# A minibinder at a helical surface of a PilZ protein

A glycine, the only amino acid without a side chain, lies at the centre of the helical surface examined here. The target is the type IV pilus assembly protein PilZ from Terriglobales, possibly a single domain of it, and its partner is a 67-residue minibinder. All structures and binding effects, however plausible, are computed rather than measured.

Target sequence: MNMDDRRKFERIALPDSTKVFAHDKQGERLGRVRVIGRGGLLIETRQAFDPGSHHELVLVDDTEGIKRPVPAVARYITPQGIGFEFETLEPDAAVEIGVIIGKYYSATAGH

Starting binder sequence: SSDDVILIAYDIYRIFPGGEAGEKELSPEELEEKAKEIKEEIKKHPPGIRERLLRLLEEGIERKKQQ

Here is the predicted structure of the unmutated complex.
């Protein structure tokens, strides 16, 4: 096992072809997940979010059969979208986040 | 912790990929050693999540055998 500390803090950019999305708790699509890591994710969206606001995002990856509520806090706004920080994750959410990161890790060279 | 669970699932999928992606080629001995290390980490977790992580690992090992 190499580079454990680096992996612990890395975020990866998902390839443009990736079909990983975030929905709100009502089931409406917020946007595509562009970046994901152990501490949070970035959603490509035009919807406004107040920094510091709490949300229950639904992480969706149909290829892996993932549809998982993930509590998160909106942290920053970029031209690409909104960055969220995960709050306390249920174990199933943690597993599924790890699967997504691992699945796309080699495609992005660890960004 | 949730960070530990994320790391375990990530390592399983990175080392024993479900398809196209994967780490550099490891020898059969290295793969066996990694599997033992992952199993030891899995044992530290409650039965429910432990079973899920073990299933993920077993599926990954089987995929790797198919090459």
């Amino acid at each position: 096992m190499n580079m454990d500390d680096r992996r612990k803090f890395e975020r990866i950019a998902l390839p443009d072809s990736t079909k990983v999305f975030a929905h709100d708790k009502q089931g409406e699509r917020l946007g595509r997940v562009r970046v994901i890591g152990r501490g949070g994710l970035l959603i490509e969206t035009r919807q406004a979010f107040d920094p510091g606001s709490h949300h229950e995002l639904v992480l969706v990856d149909d290829t892996e059969g993932i549809k998982r509520p993930v509590p998160a806090v909106a942290r920053y706004i970029t031209p690409q979208g909104i960055g969220f920080e995960f709050e306390t994750l249920e174990p199933d959410a943690a597993v599924e986040i790890g699967v997504i990161i691992g699945k796309y890790y080699s495609a992005t060279a660890g960004h | 912790s949730s960070d530990d669970v994320i790391l375990i699932a990530y390592d399983i999928y990175r080392i024993f990929p479900g398809g196209e992606a994967g780490e550099k080629e490891l020898s059969p001995e290295e793969l066996e050693e990694k599997a033992k290390e992952i199993k030891e980490e899995i044992k530290k977790h409650p039965p429910g999540i432990r079973e899920r992580l073990l299933r993920l690992l077993e599926e990954g090992i089987e995929r790797k055998k198919q090459q």

In the starting model, binder helix 1 runs along the target helix that carries this glycine, Gly98, following it from Ala94 to Tyr105. Binder helix 3 lies alongside and meets target Pro91, Asp92, Val95, Glu96 and Val99. Each variant is made from, and compared with, the current lead, which is initially the starting design.

## The middle of helix 1

The first variant combines L7F, A9R and Y13L, and it is predicted to bind far more weakly. In the starting binder, Leu7 rests against target Arg38 and Ala9 against target Val95 and Gly98. Binder Tyr13 covers target Val99, Gly102 and Lys103 and hydrogen-bonds to Glu64. The variant cannot be placed reliably on the target, and the effects of its swaps cannot be separated. None is kept.

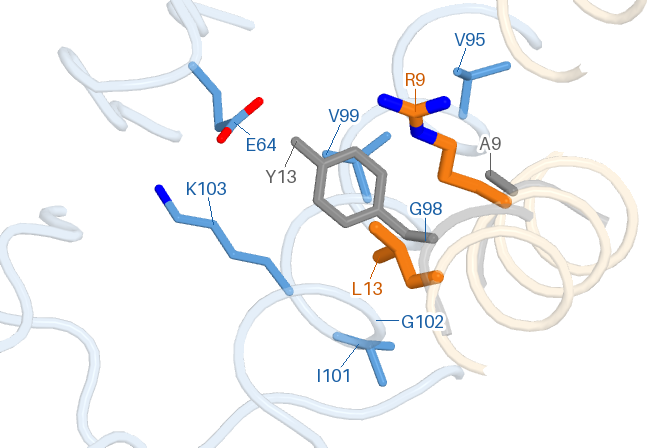
Y13L and A9R, laid onto the earlier pose, with old side chains gray, new ones orange and target residues, including Glu64, Val95 and Gly98, blue. Here and below, any dashes link polar atoms that lie close in one sampled model; only those that persist from model to model count as bonds in the text.

Y13M alone is predicted to strengthen binding. Binder Met13 gives up the hydrogen bond to target Glu64 but still lies against Val99, Gly102 and Lys103. That bond therefore appears dispensable, and a flexible nonpolar chain may fit this stretch of helix better than a rigid ring. This variant becomes the current lead.

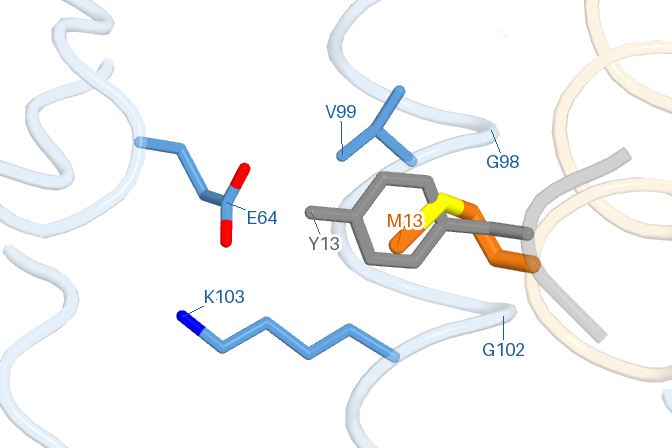
Y13M beside target Glu64, Val99, Gly102 and Lys103.

## Along helix 1 and into the following loop

With S2Y, near the start of helix 1, the design underperforms in silico. Binder Ser2 only grazes target Leu89 and Ala94, whereas the tyrosine settles against Leu89. The contacts do not explain the loss, but they show that closer packing need not make a better design. Serine stays.

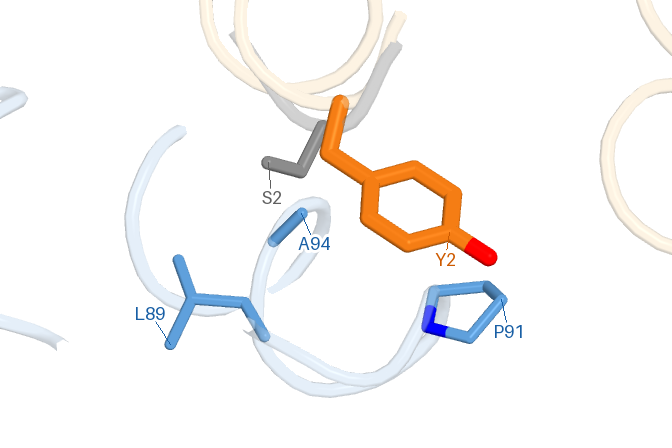
S2Y with target Leu89, Pro91 and Ala94.

The swap D11P is predicted to weaken binding greatly. Binder Asp11 makes only marginal contact with target Met1, yet the proline variant has no well-defined binding mode. Proline lacks the backbone NH needed for helical hydrogen bonding, so it probably distorts helix 1, which presents much of the interface. The swap is dropped.

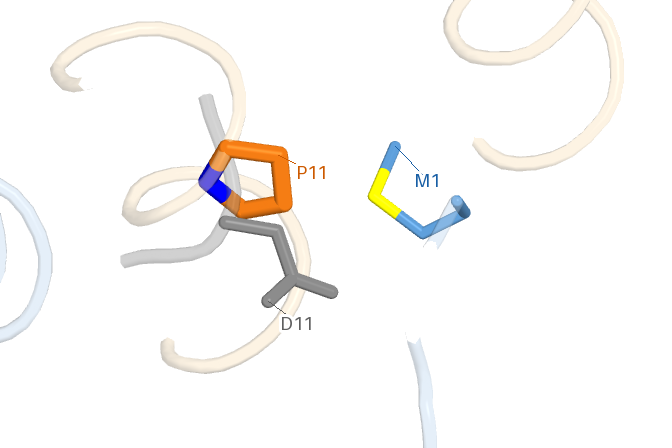
D11P near target Met1.

P17M, in the loop after helix 1, leaves predicted binding about the same. Neither residue holds a lasting contact with the target. Elsewhere, binder Leu7 shifts from target Arg38 to Phe9, while binder Arg52 loses its salt bridge to target Glu96 along with its closeness to the similarly charged Arg68. These changes may offset one another, and Pro17 is retained.

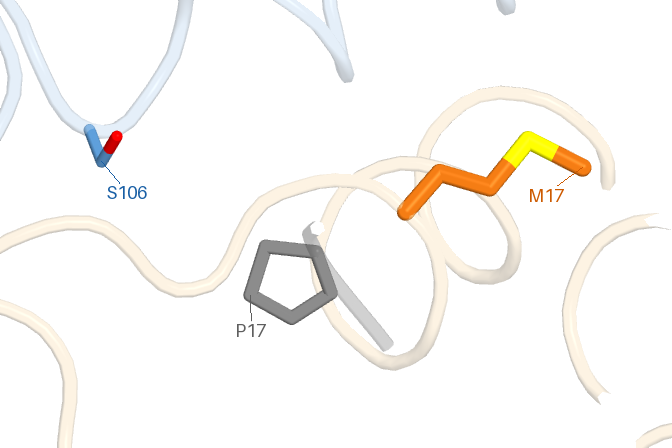
P17M with target Ser106.

The A9F variant is predicted to bind much more weakly. Binder Ala9 sets its methyl group against target Val95 and Gly98, and with phenylalanine there, no dependable complex emerges. The glycine probably lets the two helices approach so closely that an aromatic ring has no room. Alanine stays.

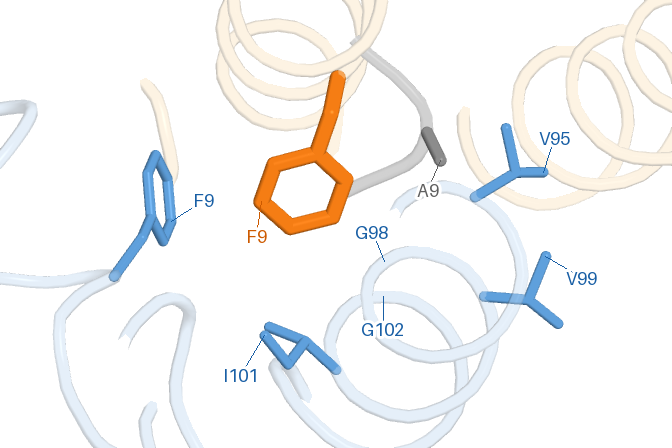
Binder A9F among target Val95, Gly98, Val99 and Ile101.

## Helix 3 and the surface around target Val95

I49L, in helix 3, outperforms the current lead in silico and is carried forward. Leucine, like isoleucine, sits against target Pro91. Meanwhile, binder Glu41 gains contact with target Met1, and binder Leu7 leaves target Arg38. Moving the side-chain branch away from the backbone may suit the helix or the fit to the proline ring, although the contacts do not settle the cause.

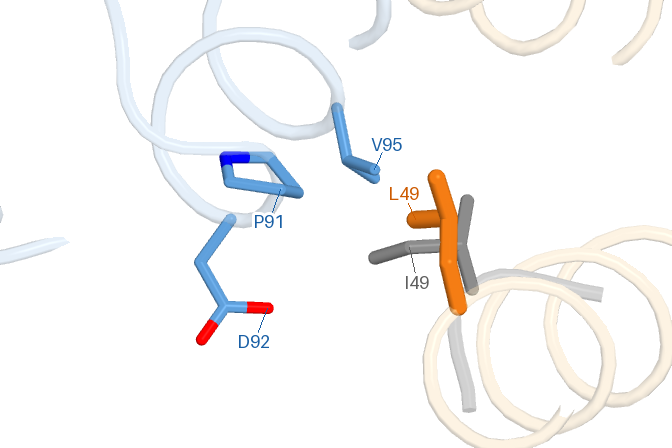
I49L beside target Pro91, Asp92 and Val95.

One turn further along, L53Y is predicted to weaken binding. Binder Leu53 lies against target Val95, which the tyrosine hardly reaches. A new hydrogen bond from binder Arg52 to the backbone of target Asp92 apparently does not compensate. The compact aliphatic chain seems the better match for valine, and it remains.

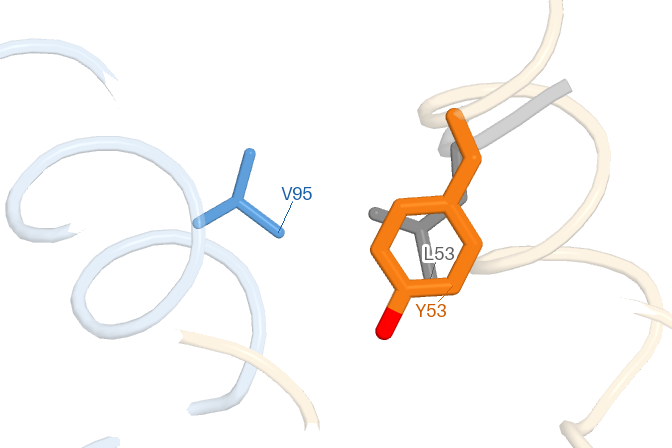
L53Y next to target Val95.

Back on helix 1, A9L underperforms in silico by a wide margin and is discarded. Where binder Ala9 fits against target Val95 and Gly98, the leucine variant finds no reliable placement. Leucine is nonpolar and favors helices, so, as with phenylalanine, size is the likely problem.

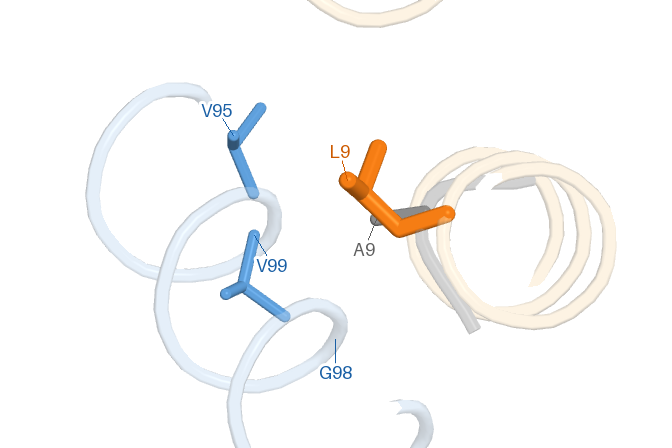
A9L with target Val95, Gly98 and Val99.

## The margins of the interface

E37T, in helix 2, has little effect on predicted binding. Binder Glu37 just brushes target Met1, and threonine makes fuller contact with it. Chain ends are often mobile, which may be why packing there brings no clear benefit. The current lead stands.

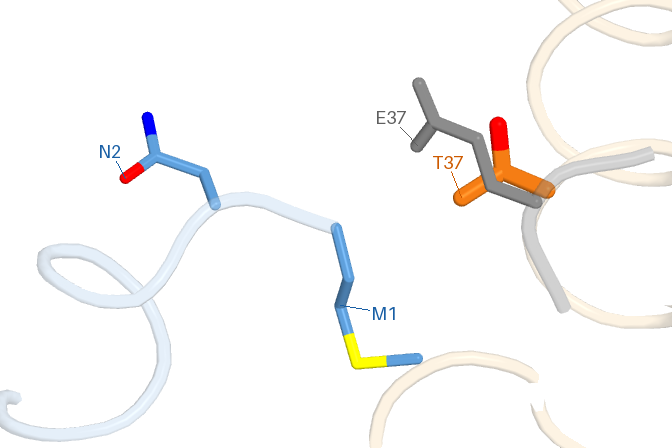
E37T near target Met1 and Asn2.

The R14H variant performs about as well as the current lead in silico. At this helix 1 position, arginine and histidine both lie against target Tyr105. Each offers a flat group to the aromatic ring, which may make them interchangeable in this design. Arg14 is kept.

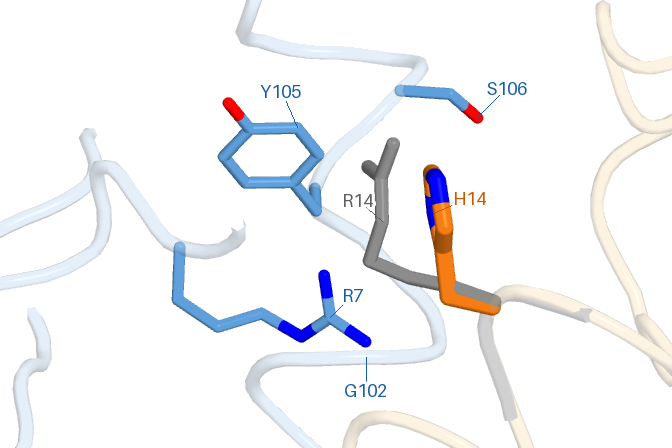
R14H with target Arg7, Gly102, Tyr105 and Ser106.

Together, S2A, D4A and E37Q are predicted to make the design bind more tightly, and all three enter the current lead. Binder Ala2 keeps the contact that serine now makes with target Leu89. Position 4 has no persistent target partner before or after, and Gln37 loses the glancing contact with target Met1.

Elsewhere, binder Tyr10 gains a hydrogen bond to the backbone of target Asp5, binder Glu23 comes near the negative charge of that aspartate, and binder Glu41 leaves target Met1. The new bond may help, as may the removal of two acidic groups, but no single swap can be credited.

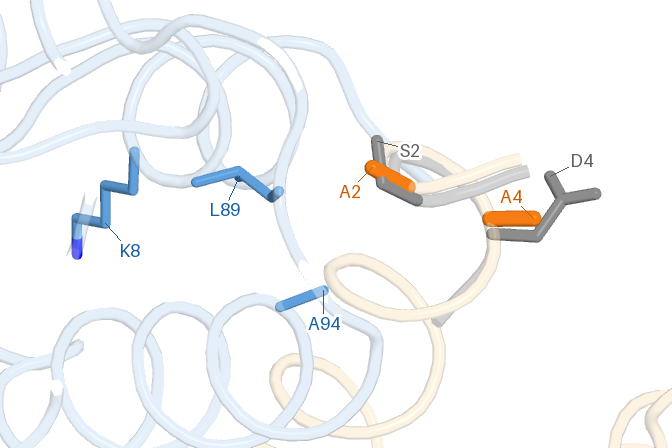
S2A and D4A with target Lys8, Leu89 and Ala94.

## Helix 3 at target Pro91 and Asp92

R52N is predicted to weaken binding. Binder Arg52 forms salt bridges with target Asp92 and Glu96 and lies along Val95 and Glu96, though close to the positive Arg68. Asparagine offers only a hydrogen bond to Asp92. Binder Tyr10 also loses its bond to target Asp5, binder Glu23 moves away from that residue, and binder Asp11 meets target Met1. Arginine's reach and charge seem to outweigh the nearby repulsion, and it stays.

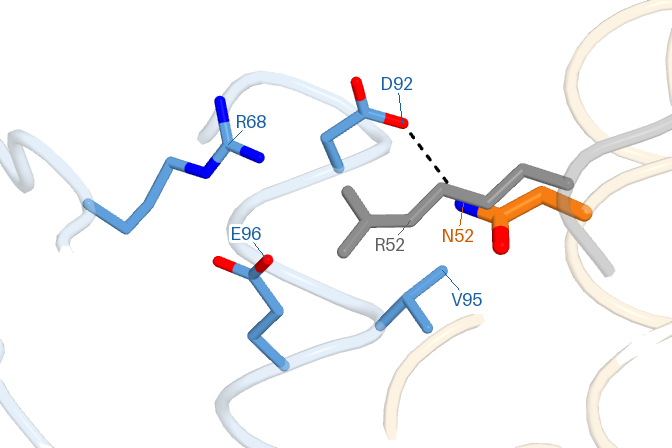
R52N among target Arg68, Asp92, Val95 and Glu96.

L49H sharply underperforms in silico and is not adopted. Histidine still touches target Pro91, as leucine does, but helix 1 suffers: binder Ile6 leaves target Phe9, and target Asp5 loses both its hydrogen bond from binder Tyr10 and its salt bridge with binder Arg14. A more polar, rigid ring at this nonpolar spot may shift the seating of the whole binder.

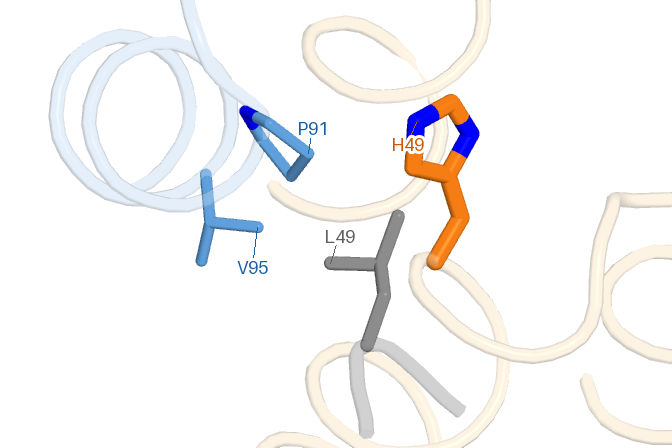
L49H beside target Pro91 and Val95.

## The face of helix 1 and the adjoining loop

A variant carrying A9Q, D11E and R14Y is predicted to bind far more weakly. In the current lead, Ala9 faces target Val95 and Gly98, Asp11 skims target Met1, and Arg14 pairs with target Asp5 while resting on Tyr105. The variant yields no trustworthy arrangement to compare and is set aside. Crowding at binder position 9 would fit the earlier single swaps, though the other two changes may contribute.

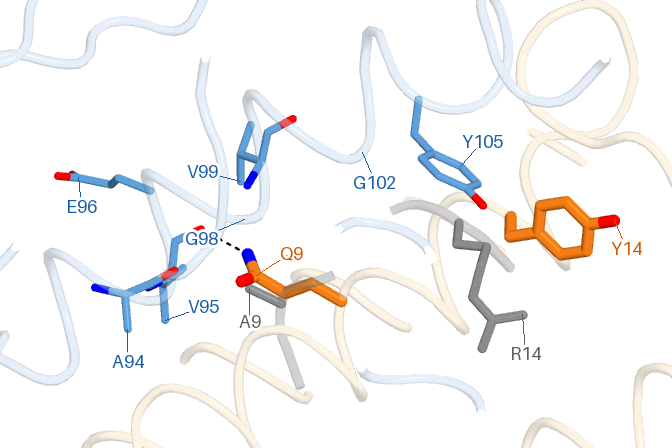
A9Q and R14Y with target Val95, Gly98, Gly102 and Tyr105.

Predicted binding is essentially unchanged by the loop swap E23Q. Glutamine removes the like-charge pairing of binder Glu23 with target Asp5 and lightly touches target Tyr105. The repulsion presumably costs little, perhaps because water screens it. Glu23 remains.

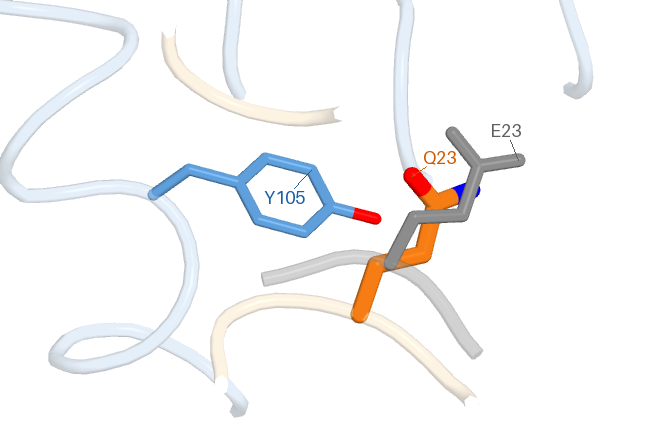
E23Q near target Tyr105.

The combination of V5W, A9L and M13Y is predicted to weaken binding severely. Beforehand, binder Val5 contacts target Ala94 and Val95, binder Ala9 meets Val95 and Gly98, and binder Met13 covers Val99, Gly102 and Lys103. Afterward, the binder's position is uncertain. A9L alone causes a similar loss and M13Y undoes an earlier gain, so tryptophan at position 5 cannot be judged separately. None of these swaps is kept.

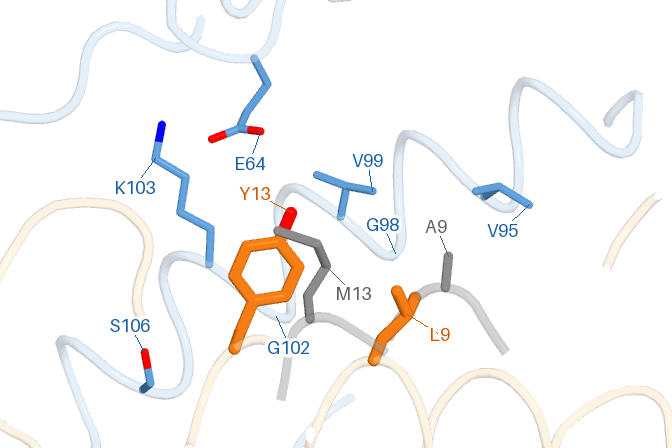
M13Y and A9L with target Glu64, Val95, Gly98, Val99 and Lys103.

## The interface as a whole

The best design overall carries S2A, D4A, Y13M, E37Q and I49L. It is predicted to bind far more tightly than the starting design, and its interface is modelled with confidence.

Final binder sequence: SADAVILIAYDIMRIFPGGEAGEKELSPEELEEKAKQIKEEIKKHPPGLRERLLRLLEEGIERKKQQ

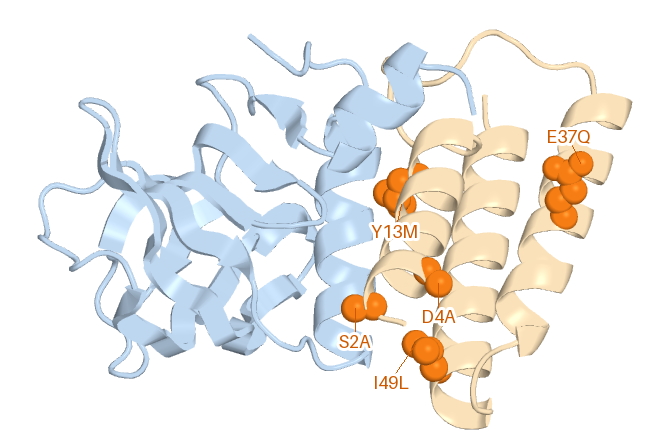
The final complex, with the target pale blue, the binder pale orange and side chains that differ from the start as orange spheres.

The predictions favor a largely nonpolar face fitted closely to the target helix, with alanine at binder position 9 opposite target Val95 and Gly98. Around it, they prefer methionine to tyrosine at binder position 13, leucine at 49 against target Pro91, and leucine at 53 against target Val95. A long, positive side chain at binder position 52 suits target Asp92 and Glu96.

Binder Val5, Ile6, Leu7, Tyr10 and Leu56 complete the modelled packing, and binder Asp3 forms a salt bridge with target Arg38, although none of these is varied alone. Binder positions 14, 17, 23 and 37 tolerate the single swaps tried.

The predictions most strongly disfavor a larger side chain at binder position 9, proline at 11 within helix 1, and histidine at 49. Tyrosine at 2 or 53 and a short, neutral residue at 52 carry smaller computed penalties.